Nanobody variants against a bacterial GUN4-like domain-containing protein

The surface this nanobody covers on its target, a bacterial GUN4-like domain-containing protein, consists of strands bordered by loops. It mixes acidic and basic side chains with aromatic rings. All structures here are computed, and each gain or loss in binding is a prediction rather than a measurement.

Target sequence: MWAYDFECDKTMAEIISTLNESGPWEWVWRDKDAFGPYISSVPLEGVRARIYDLDGYYSNGPTYTADFKLGGGYKTERAAIDNVFSDLLCKLAVRNVTKGEGYD

Starting nanobody: ELQLVESGGGLVQAGGSLTVSCAASGRELSSFMSGWSRQAPGKERELVAGISRVGNTFYADTVKGRFTISRDNAKNTLYLQMNSLKPEDTAMYYCAAAAFSDGLRAKEYWGQGTQVTVSG

Computed backbone of the complex, before any changes:
């Protein structure tokens, strides 16, 4: 599992629209969980992705987090996901990107 | 499996301070986005504060400037320092964490809560 925290002046609605227009991944809205509504994607087989607004419910940024998970038994390299997501972050015109690691 | 146990709740006068704690076991809390929600009687549970896996903090507008969330990874413990407490802060406070499930929805972990009562 890995994550990116970043700043973006776009709203969550603008983020999902930009990501879906740019491709290659499809992002969809999900019901809120403990931390508010989020968008999710399946970038590749066995890979799951989510984006949350970190500044609270419906605050529309500027701080966001993107979480990625590779399921057990899958061999997709993180570098392949990171290369695509780097390009997407550029299209979002983000700032102050911080990467993080975690277990699952 | 991740387990969350809150403590530190109690009765405090308006304008006072209180810190609640959430001890995590079974898994490392830093592997999750984690935070605090609260529920007053007859009201919906609301997010109060959270901390991302990388350590960035966020707060509901109603507590911004008064509450501070922190995570001690060595103790596997989440804290909420509450200052300038108001009667409206009276609620059951729940520790929460979110992880991926087998599907596209997040898997949620919740503690059983600790009661905070603000008099005055």
């Amino acid at each position: 599992m890995w994550a990116y925290d970043f700043e973006c002046d776009k709203t969550m609605a603008e983020i999902i629209s930009t990501l879906n227009e740019s491709g290659p991944w499809e992002w969809v809205w999900r019901d809120k969980d403990a931390f508010g509504p989020y968008i999710s994607s399946v970038p590749l087989e066995g890979v799951r992705a989510r984006i949350y607004d970190l500044d609270g419910y419906y605050s529309n940024g500027p701080t966001y987090t993107a979480d990625f998970k590779l399921g057990g038994g899958y061999k997709t390299e993180r570098a392949a996901i990171d290369n695509v997501f780097s390009d997407l972050l550029c299209k979002l015109a983000v700032r102050n990107v911080t990467k993080g690691e975690g277990y699952d | 499996e991740l387990q969350l146990v809150e403590s530190g709740g109690g009765l405090v006068q308006a304008g006072g301070s209180l810190t609640v704690s959430c001890a995590a076991s079974g898994r490392e809390l830093s592997s999750f986005m984690s935070g605090w929600s609260r529920q007053a009687p007859g009201k919906e549970r609301e997010l109060v504060a959270g901390i991302s896996r990388v350590g960035n903090t966020f707060y509901a507008d109603t507590v911004k400037g008064r509450f501070t969330i922190s995570r001690d990874n060595a103790k596997n413990t989440l804290y909420l320092q509450m200052n300038s407490l108001k009667p409206e802060d009276t609620a059951m406070y729940y520790c929460a964490a979110a992880a991926f499930s087998d599907g596209l929805r997040a898997k949620e972990y919740w503690g059983q809560g600790t009661q905070v009562t603000v008099s005055g």

Residues are numbered sequentially along each chain, not by an antibody scheme. Every change is in the binder's recognition loops, CDR1 to CDR3, and each mutant is built from and compared with the best design so far.

Q: In CDR2, S52 hydrogen-bonds to target D5, while CDR3's F100 lies against target M1, R48 to R50 and D67 to K69. What do S52G and F100Y do?

A: The calculation disfavors them and finds no reliable binding arrangement. Glycine removes a hydrogen-bonding hydroxyl and tyrosine adds one where space may be tight, so either could be responsible.

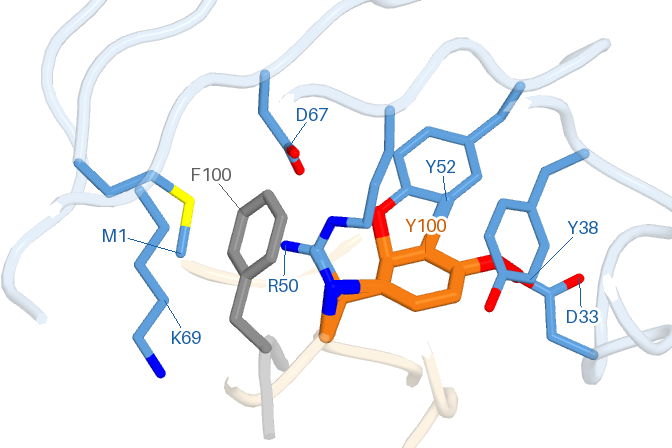
F100Y near target R50, D67 and K69, with the old side chain gray, the new one orange and target residues blue. The close-ups each come from a single predicted structure, whose polar contacts are dashed; only those that persist from model to model count as bonds in the text.

Q: What about M33E with R53M? M33 in CDR1 touches target F35 and Y52, and R53 in CDR2 forms a salt bridge with target D67 and a hydrogen bond to the W2 backbone.

A: This is a predicted loss, and the starting design stays. The mutant's placement is uncertain, but burying a charge against aromatic rings is probably costly.

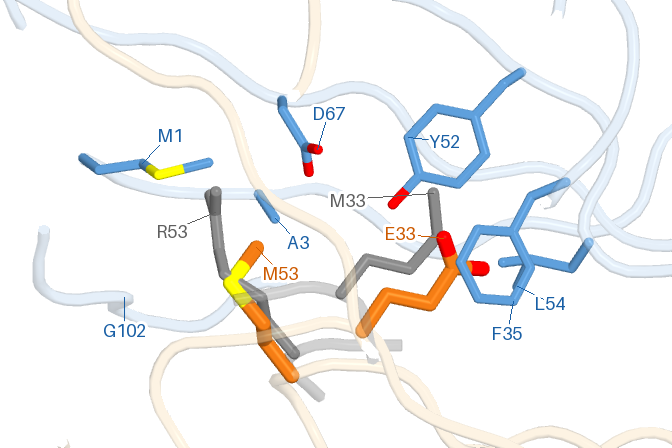
R53M and M33E with target F35, Y52 and D67.

Q: E28 in CDR1 has no stable target contact, whereas R53 pairs with target D67. How do E28T and R53I fare?

A: They bring a large predicted gain, and both are carried forward. I53 rests on target A3 and D67, T28 grazes target Y103 and D104, and binder S31 gains a hydrogen bond to the D104 backbone. A compact hydrophobic residue may suit these strands, or removing an acid near target D104 may help.

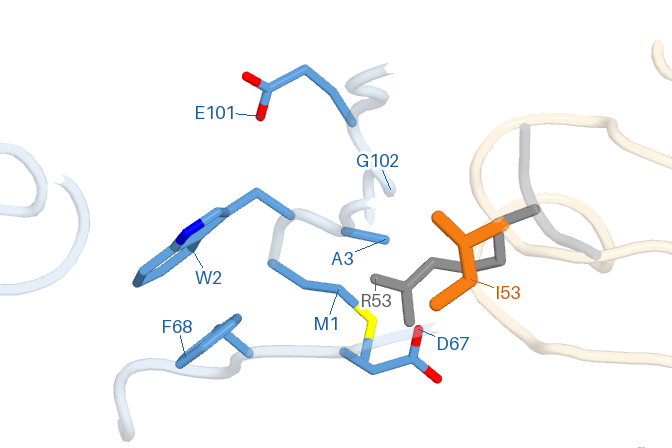
R53I beside target M1, A3 and D67.

Q: M33 sits on target F35 and Y52, and CDR3's A106 now only brushes target Y38 and R50. What follows from M33A and A106D?

A: A large predicted loss follows, with no dependable model of the complex. Alanine is probably too short to reach the rings, though the added acid may also matter.

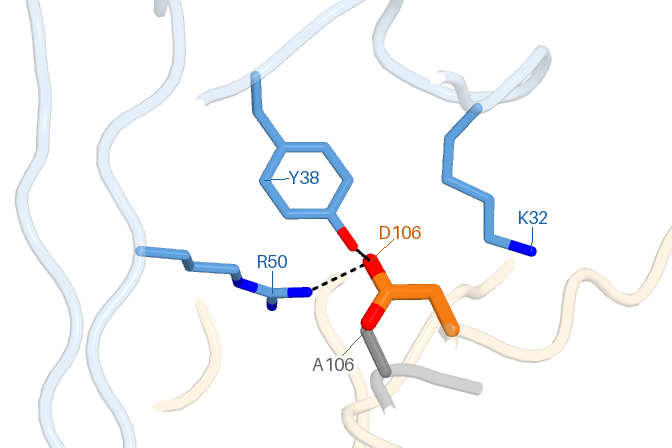
A106D near target K32, Y38 and R50.

Q: N56 in CDR2 hydrogen-bonds to target D5 and T98, and the backbone of CDR3's G103 to target R48. What happens with N56R and G103R?

A: Predicted binding is essentially unchanged, and neither is kept. R56 forms a salt bridge with target D5 while R103 makes no lasting contact, so the effects may cancel.

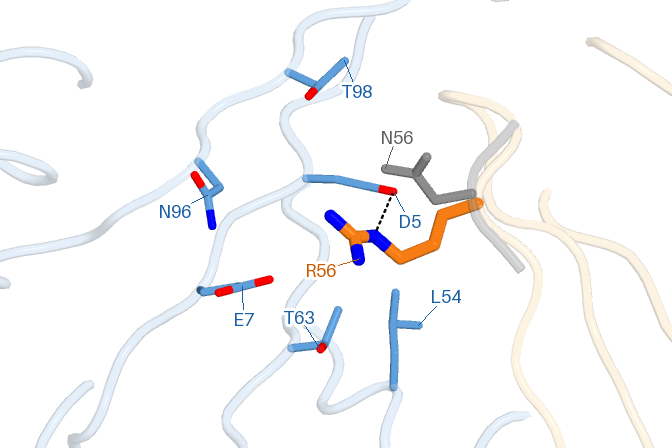
N56R with target D5, T63 and T98.

Q: Both M33 and CDR3's A98 contact target F35. How does the mutant with M33A and A98G compare?

A: It is strongly disfavored by the calculation and cannot be placed with confidence. Trimming both side chains probably leaves that ring poorly covered, and glycine may loosen the loop.

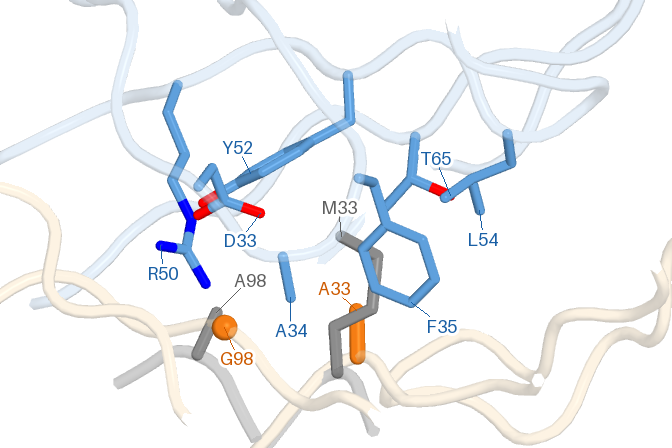
M33A and A98G around target F35 and Y52.

Q: What if M33Y puts a ring against target F35 and Y52, while N56L replaces the amide bonded to target D5 and T98?

A: The predicted loss is large. Y33 keeps both aromatic neighbors and even hydrogen-bonds to target D67, but L56 cannot make the amide's bonds, and binder V54 loses target Y4, T98 and K99. Either change may displace CDR2.

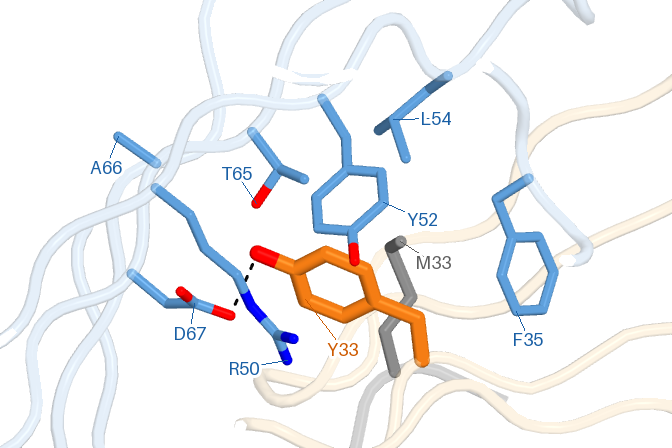
M33Y among target F35, Y52, T65 and D67.

Q: In CDR2, I53 touches target A3 and D67, and V54 spans target A3 to D5 and T98 to G100. What is the effect of I53L and V54S?

A: The pair is disfavored by the calculation. L53 keeps the same partners, but S54 retains only target D5, now with a hydrogen bond. Reduced packing is a possible cause, as is the loss of hydrogen bonds from binder S31 and G103.

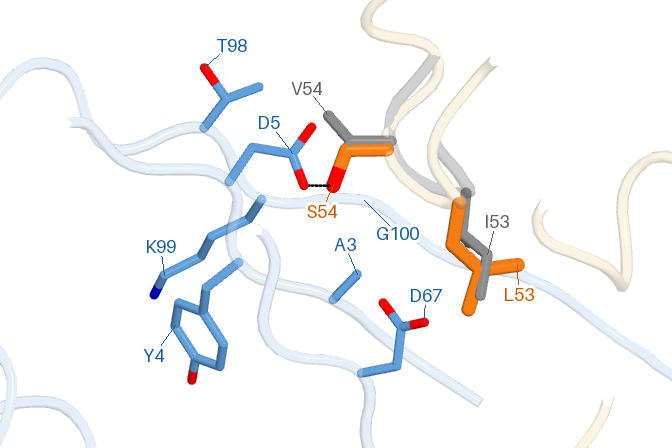
V54S and I53L with target A3, D5, D67 and T98.

Q: R27 in CDR1 forms a salt bridge with target D104 near the like-charged K69, and V54 nestles against the target strands. How do R27Y and V54R perform?

A: They give a large predicted loss and no trustworthy structure. Tyrosine cannot keep the salt bridge, and arginine may be too long for valine's site.

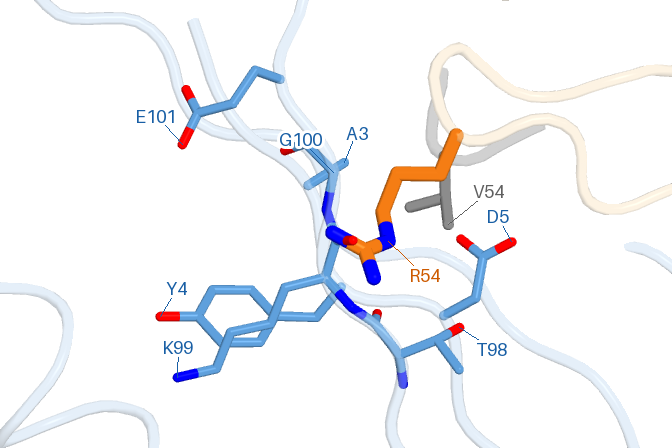
V54R overlaid on the earlier design's pose, with target Y4, D5 and T98.

Q: With V54 on those strands and CDR3's E108 against target D33, what do V54A and E108D do?

A: The calculation sees little difference, and the mutant is set aside. A54 touches only target D5, while D108 hydrogen-bonds to the target A34 backbone but lies near the acidic D33. New bonds, including one from binder T28 to target D104, may offset the lost packing.

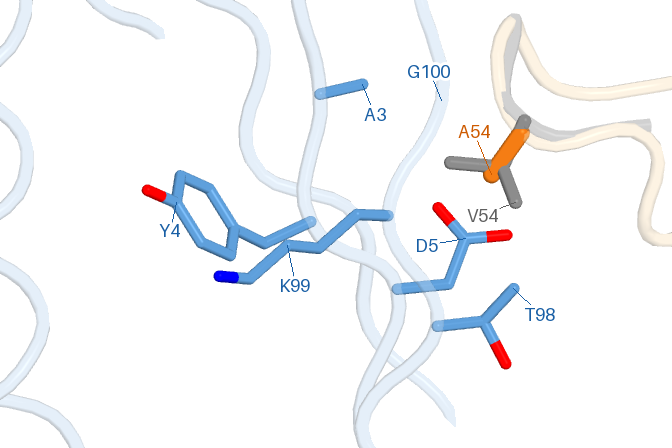
V54A beside target A3, D5 and T98.

Q: F100 lies across a target patch that includes M1, R48, R50 and K69, and E108 meets target D33. What comes of F100E with E108W?

A: The calculation strongly disfavors this mutant. E100 gains a salt bridge with target K69 but lets go of M1, R50 and others, while W108 still touches only target D33. The basic patch may prefer a ring along its long side chains to an opposite charge.

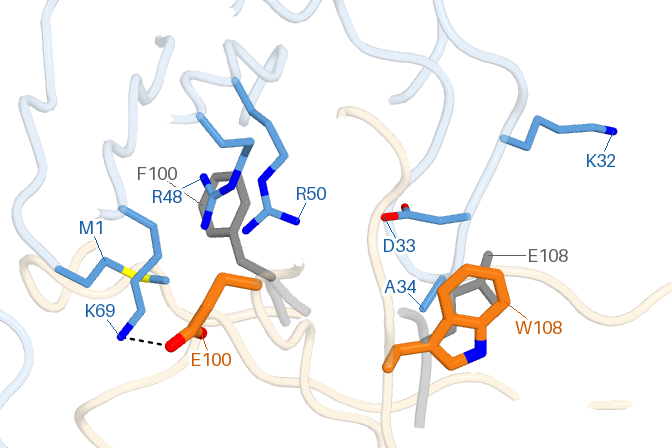
F100E and E108W with target D33, R48, R50 and K69.

Q: S52 hydrogen-bonds to target D5, and the G103 backbone to target R48. Where do S52A and G103D lead?

A: They lead to a predicted loss. A52 only skims target D5, L54 and T65, and D103 finds no regular partner. The bond to target R48 also vanishes in mutants with unchanged predicted binding, so the missing serine hydroxyl or the new acid is the likelier cause.

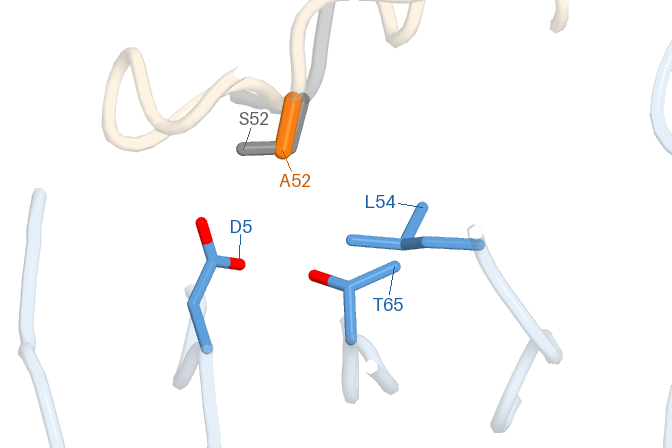
S52A near target D5, L54 and T65.

Q: R27 pairs with target D104, and CDR3's A99 bonds through its backbone to target R50. What about R27K and A99D?

A: There is no clear predicted gain or loss, and neither change is retained. D99 keeps the backbone bond and adds a salt bridge with target K69, while K27 scarcely reaches target D104. One ion pair may simply replace another.

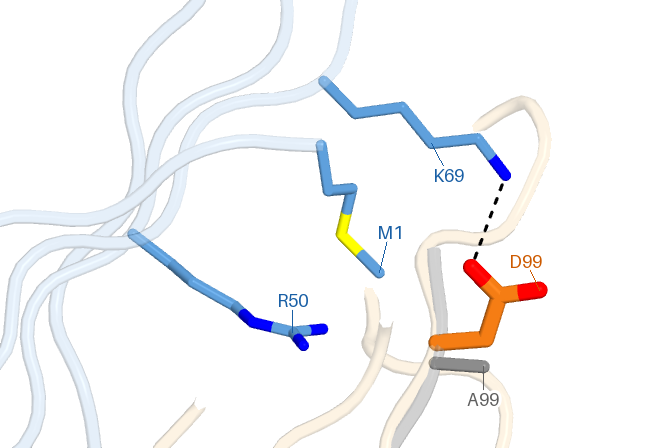
A99D with target M1, R50 and K69.

Q: Binder G35 in CDR1 grazes target F35, and binder A98 rests on it. How do G35A and A98S compare?

A: They come out about even in the calculation and are not kept. Both new side chains touch that ring, and S98 hydrogen-bonds to target D33, R50 and Y52, but binder L47 loses the ring. The cost of burying a hydroxyl may cancel its bonds.

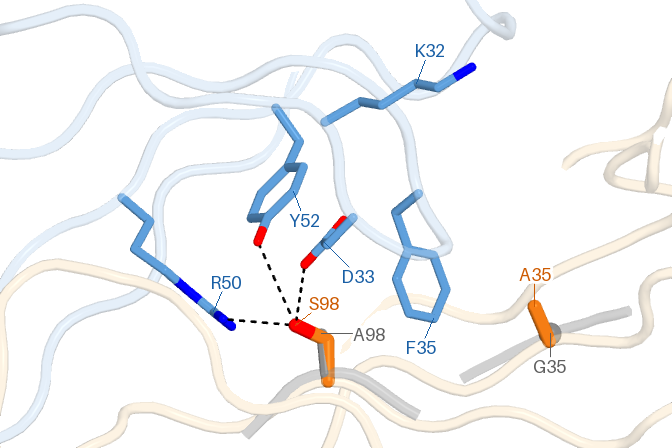
A98S and G35A among target D33, F35, R50 and Y52.

Q: In CDR3, D102 lightly touches target K69, and E108 lies on target D33. What happens with D102R and E108D?

A: The mutant is strongly favored by the calculation and becomes the best design so far. D108 hydrogen-bonds to the target A34 backbone, and binder L104 gains packing against target G46 and R48. R102 has no persistent partner, so direct contacts do not explain its role. Together the changes may reposition CDR3.

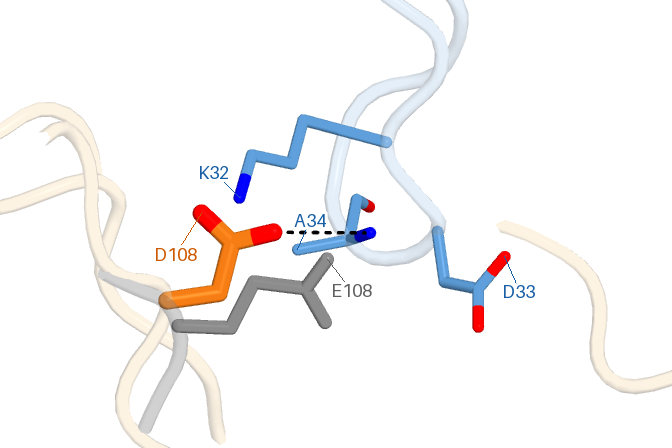
E108D beside target K32, D33 and A34.

Q: In this design M33 touches target F35, Y52 and T65, and A98 meets target F35 and R50. What do M33A and A98G do here?

A: Again the predicted loss is large, and no convincing complex emerges. Covering target F35 seems to matter in this setting too.

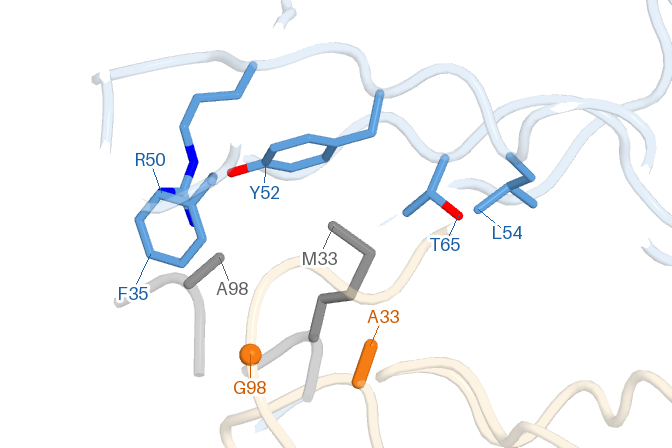
M33A and A98G with target F35, R50, Y52 and T65.

Q: V54 contacts target A3 to D5, T98 and K99, and D108 bonds to the target A34 backbone. How do V54T and D108F fare?

A: They are heavily disfavored by the calculation, which leaves the binder's position uncertain. Phenylalanine cannot make aspartate's hydrogen bond, and threonine brings polarity into a packed site. Either may contribute.

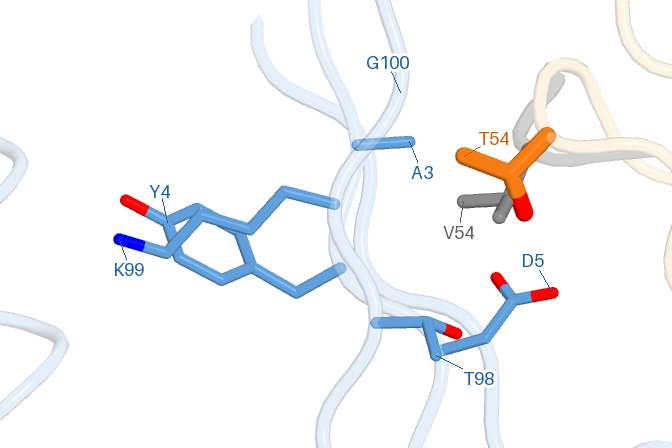
V54T overlaid on the earlier design's pose, with target A3, D5 and T98.

The best design overall carries E28T, R53I, D102R and E108D, and shows a large predicted gain over the start.

Final sequence: ELQLVESGGGLVQAGGSLTVSCAASGRTLSSFMSGWSRQAPGKERELVAGISIVGNTFYADTVKGRFTISRDNAKNTLYLQMNSLKPEDTAMYYCAAAAFSRGLRAKDYWGQGTQVTVSG

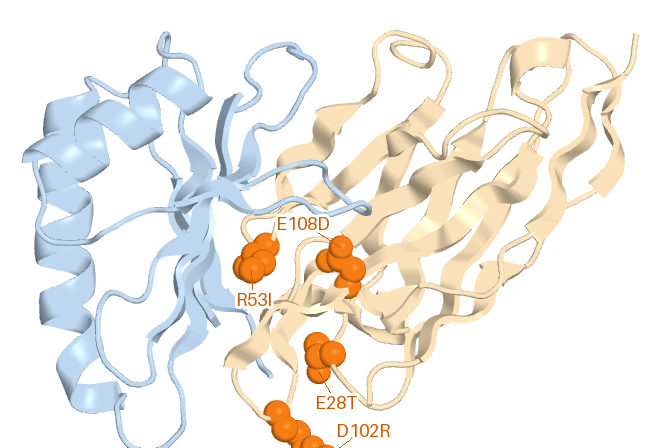
The whole final complex, with the target pale blue, the binder pale orange and side chains that differ from the start as orange spheres.

Because the changes come in pairs, preferences at single positions are inferences. The predictions favor a binder with hydrophobic side chains of fitting size: M33 on target F35 and Y52, I53 and V54 on the strands around target A3, and F100 across target R48, R50 and K69. They also favor short polar side chains, with S52 and N56 bonding to target D5 and D108 to the target A34 backbone, the last in combination with binder R102.

The predictions argue against shrinking, charging or enlarging binder position 33, removing the hydroxyl at 52, replacing the phenylalanine at 100, and putting polar residues at 54 or aromatic ones at 108. An added salt bridge brings no predicted gain here when existing packing or bonds are given up alongside it.